Student: What is the target?

Tutor: It is the toxin HicA, from the Microgenomates group.

Student: Here are the sequences, each numbered from its first residue.

Target: MPKLPQVKPKELVRLLEKRGFVARKTKSGHVFFQHPGGRTTIVSIHNKPLAKGTLSGILKQTGISVDELIDEI

Starting binder: GVEEYISEEEYEKIADEIKELAEDLAEFLVEEGGSPEKIEHYENLLFDAAKKVLEDEFEDLSEEEIEEIAKEIMKEARKIFEKAYEKLKKEQ

In silico complex, binder last:
């Protein structure tokens, strides 16, 4: 691999902001992320690591590679 | 039904979370100019969010079970999203 690491939501939020995604907080505990180029994703904020499927889906939606993720955490 | 996979209490808690998110997304869509063409996109984001919450909460569920539960949640959440969107759009 690069193997998908265990990533908590707040760690992913930090990476998304570094990559130019703009956060919009919600009343529901989710953060809505938009990139000027049109890519979007939603991240649920909790203290547990994200499930692999959840993390993988977010990476696909945002265009962030597994290597980029690993370099930043 | 979906109660075979998770308890009614667990279902209602997650469903309520997604319904609240639906209202938040309606506000965001109106802020972007209230484009009806983006309704499906936002509903897809909402559906994906429901699946993500279920994946994060329940390690034992298959992809098919998660999708089935998320589809059930979306029956109500989609209506809430569209109703909230129409209400807020009218208020502008």
């Amino acid at each position: 691999m690069p193997k998908l690491p265990q990533v908590k939501p707040k760690e992913l939020v930090r990476l998304l902001e570094k990559r130019g995604f703009v956060a919009r907080k919600t009343k529901s505990g989710h953060v809505f992320f938009q990139h000027p180029g049109g890519r979007t994703t939603i991240v649920s904020i909790h203290n547990k690591p994200l499930a692999k499927g959840t993390l993988s889906g977010i990476l696909k939606q945002t265009g962030i590679s597994v290597d980029e993720l690993i370099d930043e955490i | 039904g979906v109660e075979e996979y998770i308890s009614e209490e667990e279902y209602e808690k997650i469903a309520d979370e997604i319904k609240e998110l639906a209202e938040d997304l309606a506000e965001f869509l109106v802020e972007e100019g209230g484009s009806p063409e983006k309704i499906e996109h936002y509903e897809n984001l909402l559906f994906d969010a429901a699946k993500k919450v279920l994946e994060d909460e329940f390690e034992d569920l298959s992809e098919e079970e998660i999708e089935e539960i998320a589809k059930e949640i979306m029956k109500e959440a989609r209506k809430i999203f569209e109703k909230a969107y129409e209400k807020l759009k009218k208020e502008q």

Where do they meet?

Tutor: Binder helices 1 and 2 lie across target strands bearing R24, H30, F32 and I42, loops including T26 to S28, and a helix bearing G53, T54 and Q61. All structures and outcomes here are computed predictions, untested by experiment.

Student: Call the best design so far the baseline. Is the binder mutation E20R predicted to bind less or more avidly than our starting baseline?

Tutor: About equally, so the baseline stays. On helix 1, E20 rests against target K27 and S28, while arginine keeps only S28. Some hydrogen bonds to target T54 also disappear, but reversing this charge seems to matter little.

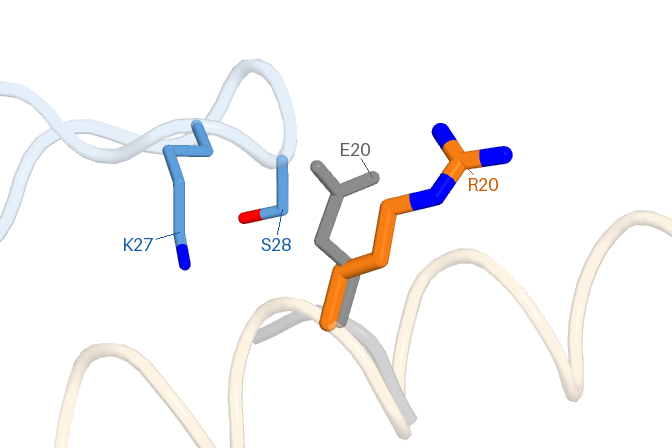
E20R near target K27 and S28, with the old side chain gray, the new one orange and target residues blue. Dashes in these pictures mark polar contacts in a single prediction; the description keeps to bonds found in a majority of the models.

Student: Does L45M+K52L bring stronger predicted binding?

Tutor: No, it weakens, and the candidate is dropped. On helix 2, M45 adds target T41 and I42 to leucine's contacts. However, K52 hydrogen-bonds to target T41, Q61 and the I42 backbone, whereas L52 just touches S44. Losing those polar links may be the cost, though neither mutation is isolated.

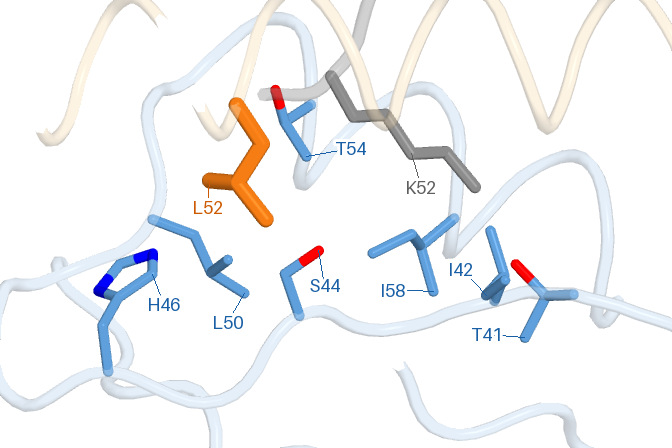
K52L with target T41, I42, S44 and T54.

Student: True or false: D24S+Y42F and the baseline bind about equally in the model?

Tutor: False; the candidate is predicted to bind better and becomes the baseline. Binder S24 keeps aspartate's contact with target T26 and its hydrogen bond to the K27 backbone, but gives up those to T26 and S28. Binder F42, like tyrosine, lies against target F32. A small neutral residue may fit the loop more easily, but either mutation could be responsible.

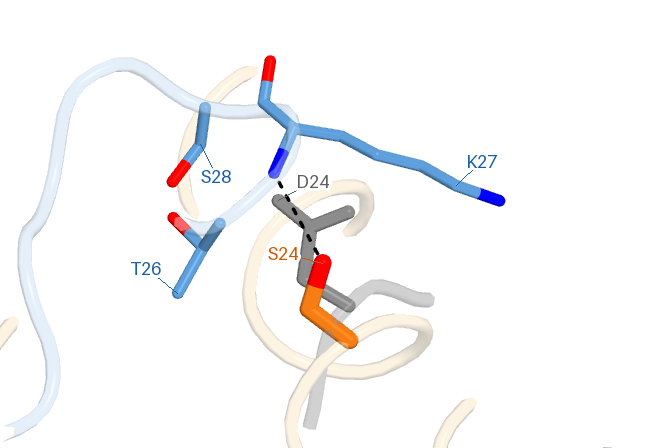
D24S beside target T26, K27 and S28.

Student: Following F28D+K52Q, how does predicted binding compare?

Tutor: It is far worse, and we keep the baseline. Binder F28 covers target R24, T26 and F32, and binder K52 bonds to target T41, I42 and Q61. The candidate has no reliable placement, so its contacts are unknown. Putting a charge where a nonpolar ring sat is a plausible cause, though K52Q may contribute.

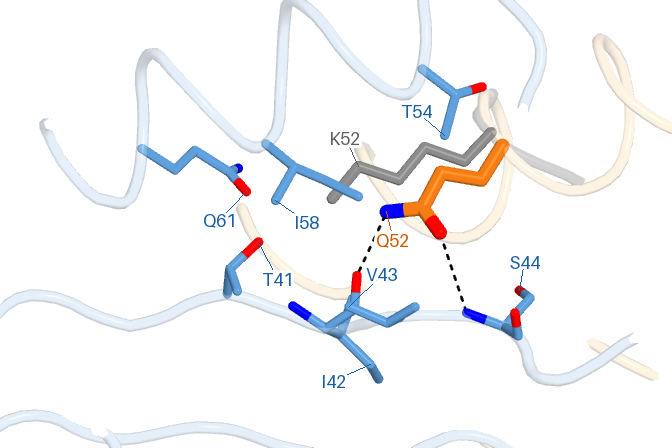
K52Q with target T41, I42, T54 and Q61.

Student: Is E17T+S24E expected to bind less or more avidly?

Tutor: Far less, so it is discarded. In the baseline, E17 leans on target H30 and S24 nestles against target T26 and K27. The model cannot settle on a complex for the candidate. Glutamate may be too long beside that loop, but the threonine's effect cannot be separated.

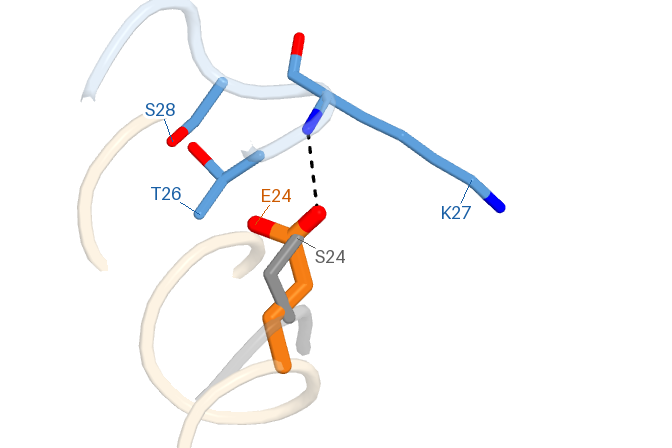
S24E beside target T26, K27 and S28.

Student: Does E55M strengthen binding in the prediction?

Tutor: Yes, and it joins the baseline. On helix 2, E55 touches target G53 and hydrogen-bonds to T54; methionine keeps only the G53 contact. Glycine has no side chain and leaves its backbone exposed, and a flexible nonpolar chain may cover it without the cost of stripping water from a charge.

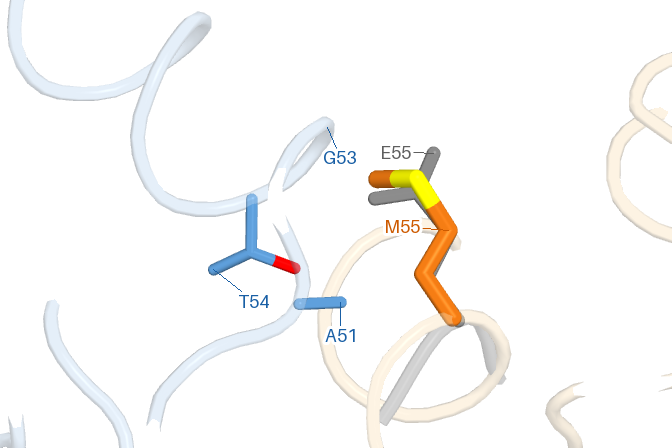
E55M with target A51, G53 and T54.

Student: True or false: F28Q leaves predicted binding about unchanged?

Tutor: False; it is far worse, and F28 stays. The ring's contacts with target R24, T26 and F32 give way to no dependable binding arrangement. As this mutation stands alone, it suggests that the patch needs nonpolar cover, which even an uncharged amide fails to supply.

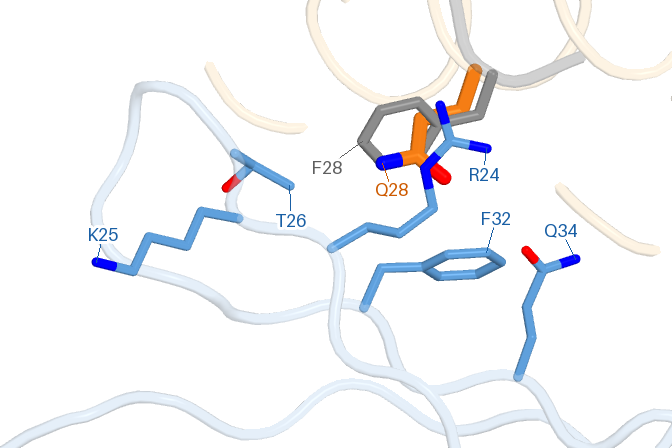
F28Q with target R24, T26, F32 and Q34.

Student: How does the modelled binding compare after L21S?

Tutor: It is far worse, so L21 remains. This helix 1 leucine sits among target T26, H30 and I42, while serine offers a hydrogen bond to target S28 instead. Binder E17 and L25 also lose their packing on the target. New helix 2 contacts apparently cannot make up for the vacated space.

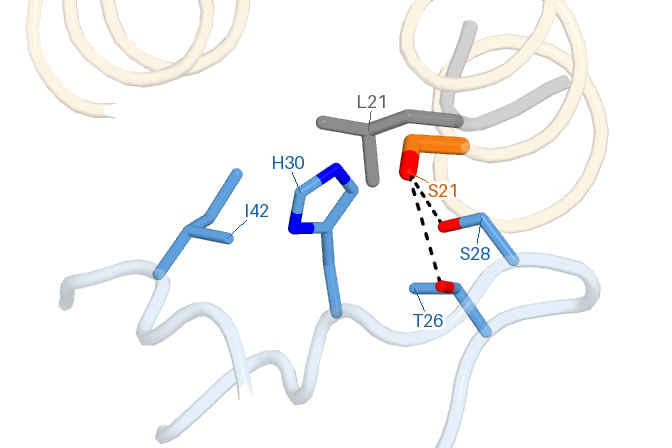
L21S among target T26, S28, H30 and I42.

Student: Should we expect L29A to bind less or more avidly?

Tutor: More avidly, by the prediction, and it is carried forward. Neither leucine nor alanine at this helix 1 position touches the target consistently, and binder L25 loses contact with target F32. The contacts do not explain the gain.

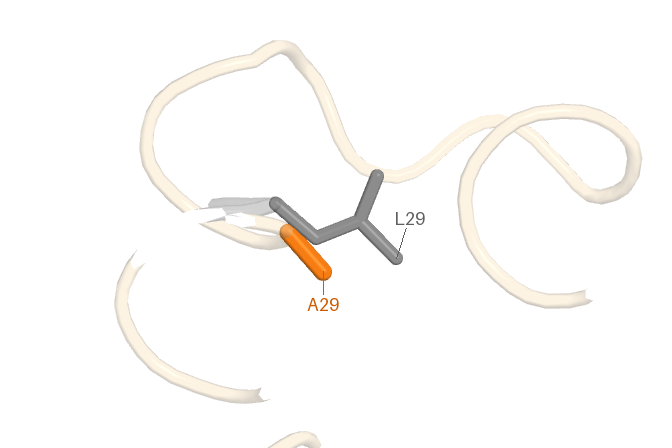
L29A, with no target residue near enough to draw.

Student: Does M55A+E57K give stronger computed binding?

Tutor: No, it is weaker, and the baseline holds. Binder A55 only grazes target A51 and T54, leaving methionine's contact with G53 unfilled. Binder E57 brushes target K48, while K57 has no lasting partner. The backbone hydrogen bond from binder K52 to target T54 also goes. Alanine may be too short, though placing a positive charge near target K48 could also hurt.

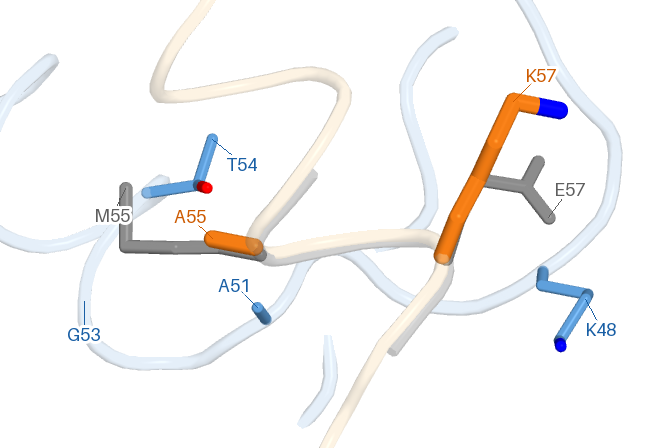
M55A+E57K with target K48, A51, G53 and T54.

Student: True or false: E43L+K52N is predicted to match the baseline?

Tutor: False; it is predicted to bind better and becomes the baseline. Binder position 43, on helix 2, makes no regular target contact either way. N52 retains the packing and backbone hydrogen bond with target T54 but drops lysine's bonds to T41, I42 and Q61. Those bonds are therefore dispensable here, so their loss alone may not explain the L45M+K52L result. Which mutation helps is unresolved.

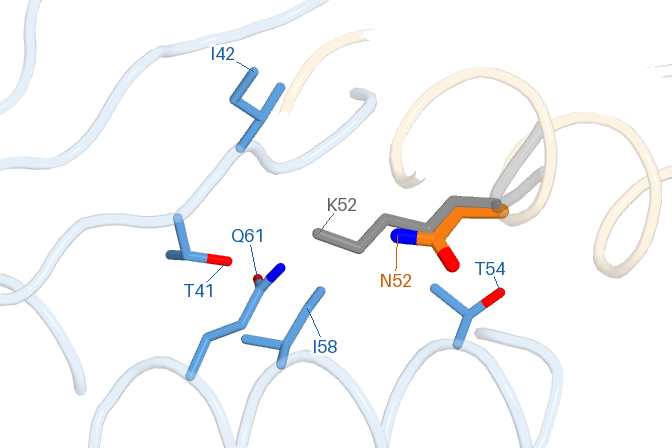
K52N with target T41, I42, T54 and Q61.

Student: Following F42Y+D48Y, where does predicted binding stand?

Tutor: It is comparable, so neither is kept. Either ring at binder position 42 meets target F32. Binder D48 hydrogen-bonds to target Q61, which Y48 scarcely reaches. Unless the effects cancel, neither that bond nor the hydroxyl at 42 matters much.

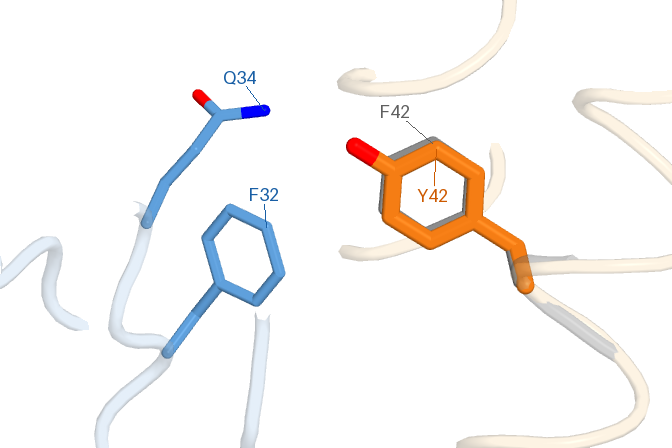
F42Y near target F32 and Q34.

Student: Is L25W+M55K modelled as binding less or more avidly?

Tutor: Far less, and it is set aside. Binder L25 rests on target I42 and binder M55 on target G53, but the candidate yields no trustworthy complex. Tryptophan may crowd the center of the interface, lysine may bring an unwelcome charge to the glycine, or both.

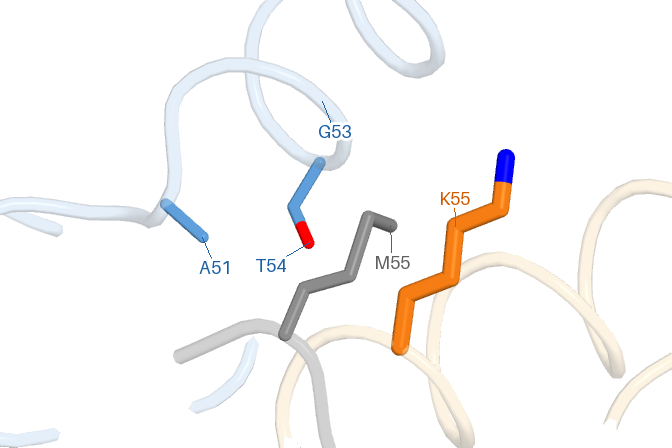
M55K with target A51, G53 and T54.

Student: Does E17S+F28V improve predicted binding?

Tutor: No, it roughly matches the baseline, which stays. Binder S17 preserves a hydrogen bond to target H30 and adds one from its backbone to target S28. Binder V28 still covers target R24 and F32, though not T26, and binder L25 regains target F32. Binder E23 loses its salt bridge to target K27. Set beside aspartate and glutamine, valine suggests that position 28 needs nonpolar character more than a ring.

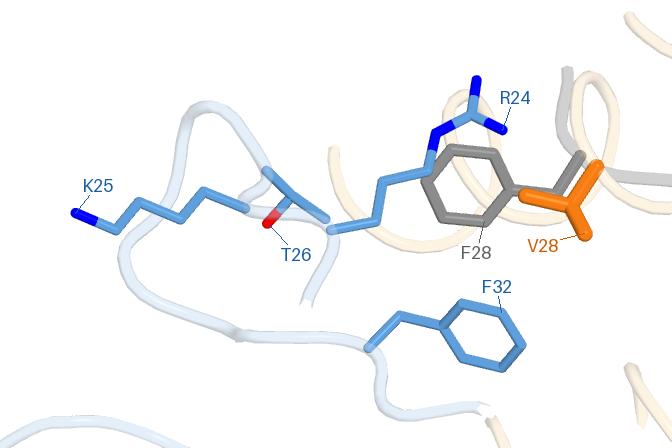
F28V with target R24, K25, T26 and F32.

Student: True or false: D60H and the baseline have similar predicted binding?

Tutor: True, and D60 is retained. It lies in a binder loop where neither aspartate nor histidine holds any contact with the target, which fits the lack of effect.

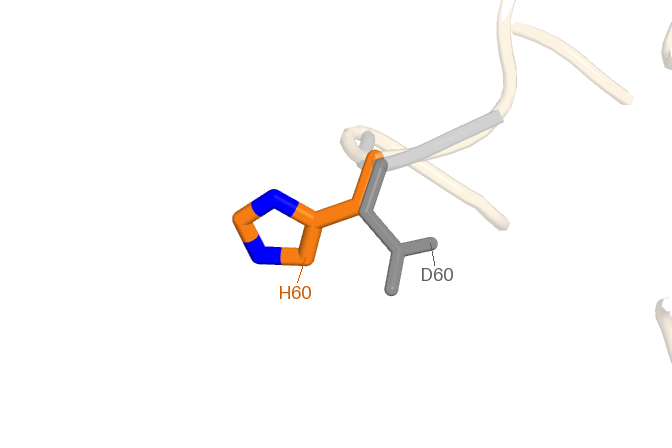
D60H, with no target residue within drawing range.

Student: After E32L, how does the computed binding compare?

Tutor: It is about the same, so the baseline is unchanged. On helix 1, E32 hydrogen-bonds to target Q34, and leucine lies against that residue instead. Polar and nonpolar contact seem to serve equally here.

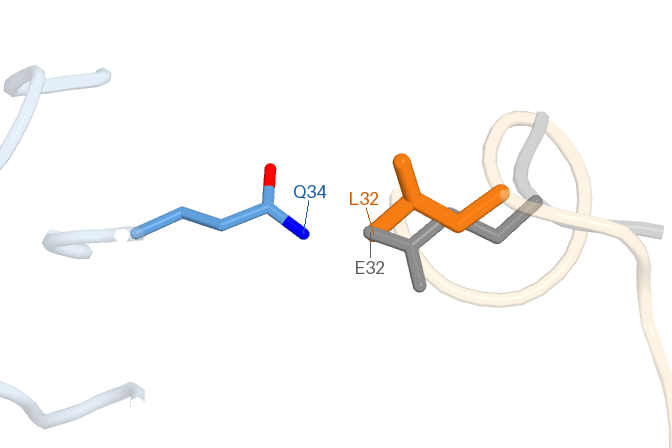
E32L beside target Q34.

Student: Does the model have L21F binding less or more avidly?

Tutor: Far less, and leucine stays. Its fit among target T26, H30 and I42 is replaced by no credible docking. With serine also faring badly, this looks like a snug pocket that a small polar residue underfills and a rigid ring overfills.

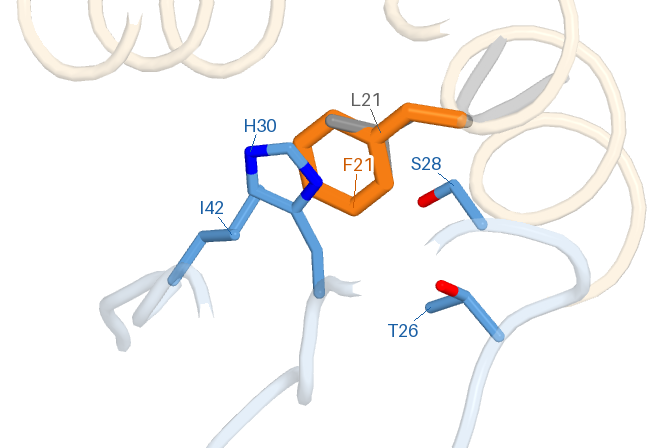
L21F, laid onto the earlier design's pose, among target T26, S28, H30 and I42.

Student: Does E17Q+E57M lead to stronger predicted binding?

Tutor: No, it is level with the baseline and is not adopted. Binder Q17 only skims target S28 and H30, without glutamate's hydrogen bond to H30. Binder M57 loses the faint contact with target K48. Neither acidic side chain appears essential.

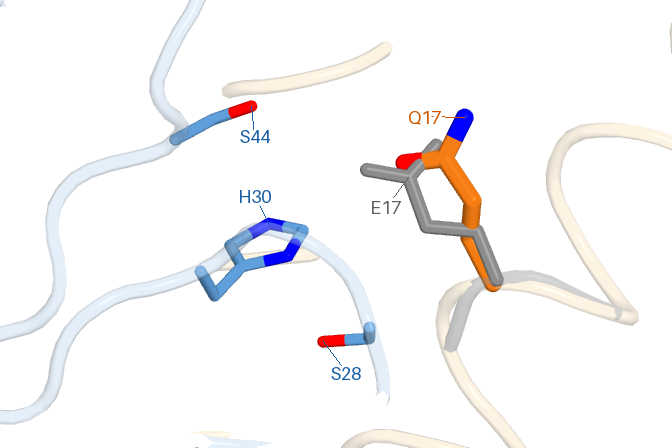
E17Q with target S28, H30 and S44.

Student: Which design is best overall?

Tutor: The one carrying D24S+L29A+Y42F+E43L+K52N+E55M. It is predicted to bind far better than the start, with a confidently modelled interface.

Its sequence is: GVEEYISEEEYEKIADEIKELAESLAEFAVEEGGSPEKIEHFLNLLFDAAKNVLMDEFEDLSEEEIEEIAKEIMKEARKIFEKAYEKLKKEQ

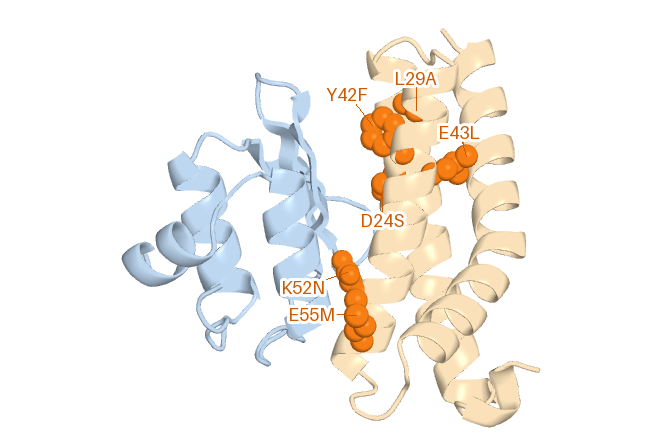
The final complex, with the target pale blue, the binder pale orange and side chains that differ from the start as orange spheres.

Student: What does this target want from a binder?

Tutor: The predictions favor a well-fitted nonpolar center. The clearest needs are leucine at binder position 21, among target T26, H30 and I42, and a hydrophobic residue at binder 28, over target R24 and F32. Binder L25, F42 and L45 extend that surface across target I42 and F32, and methionine at binder 55 is favored over glutamate against target G53.

With less certainty, since they arrive in pairs of mutations, the predictions favor small polar residues at binder 24, beside the target's T26 loop, and binder 52, against target T54. Alanine at binder 29 helps for reasons the contacts do not show. Binder E31 pairs with target R24, and binder D56 bonds to target H46 and T54, though neither is varied. Binder positions 17, 20, 32, 48 and 60 tolerate some substitution.

The predictions argue against serine or phenylalanine at binder 21 and polar residues at binder 28. Paired mutations also cast doubt on glutamate at 24, tryptophan at 25, and alanine or lysine at 55. Overall, fit appears to matter more than extra hydrogen bonds.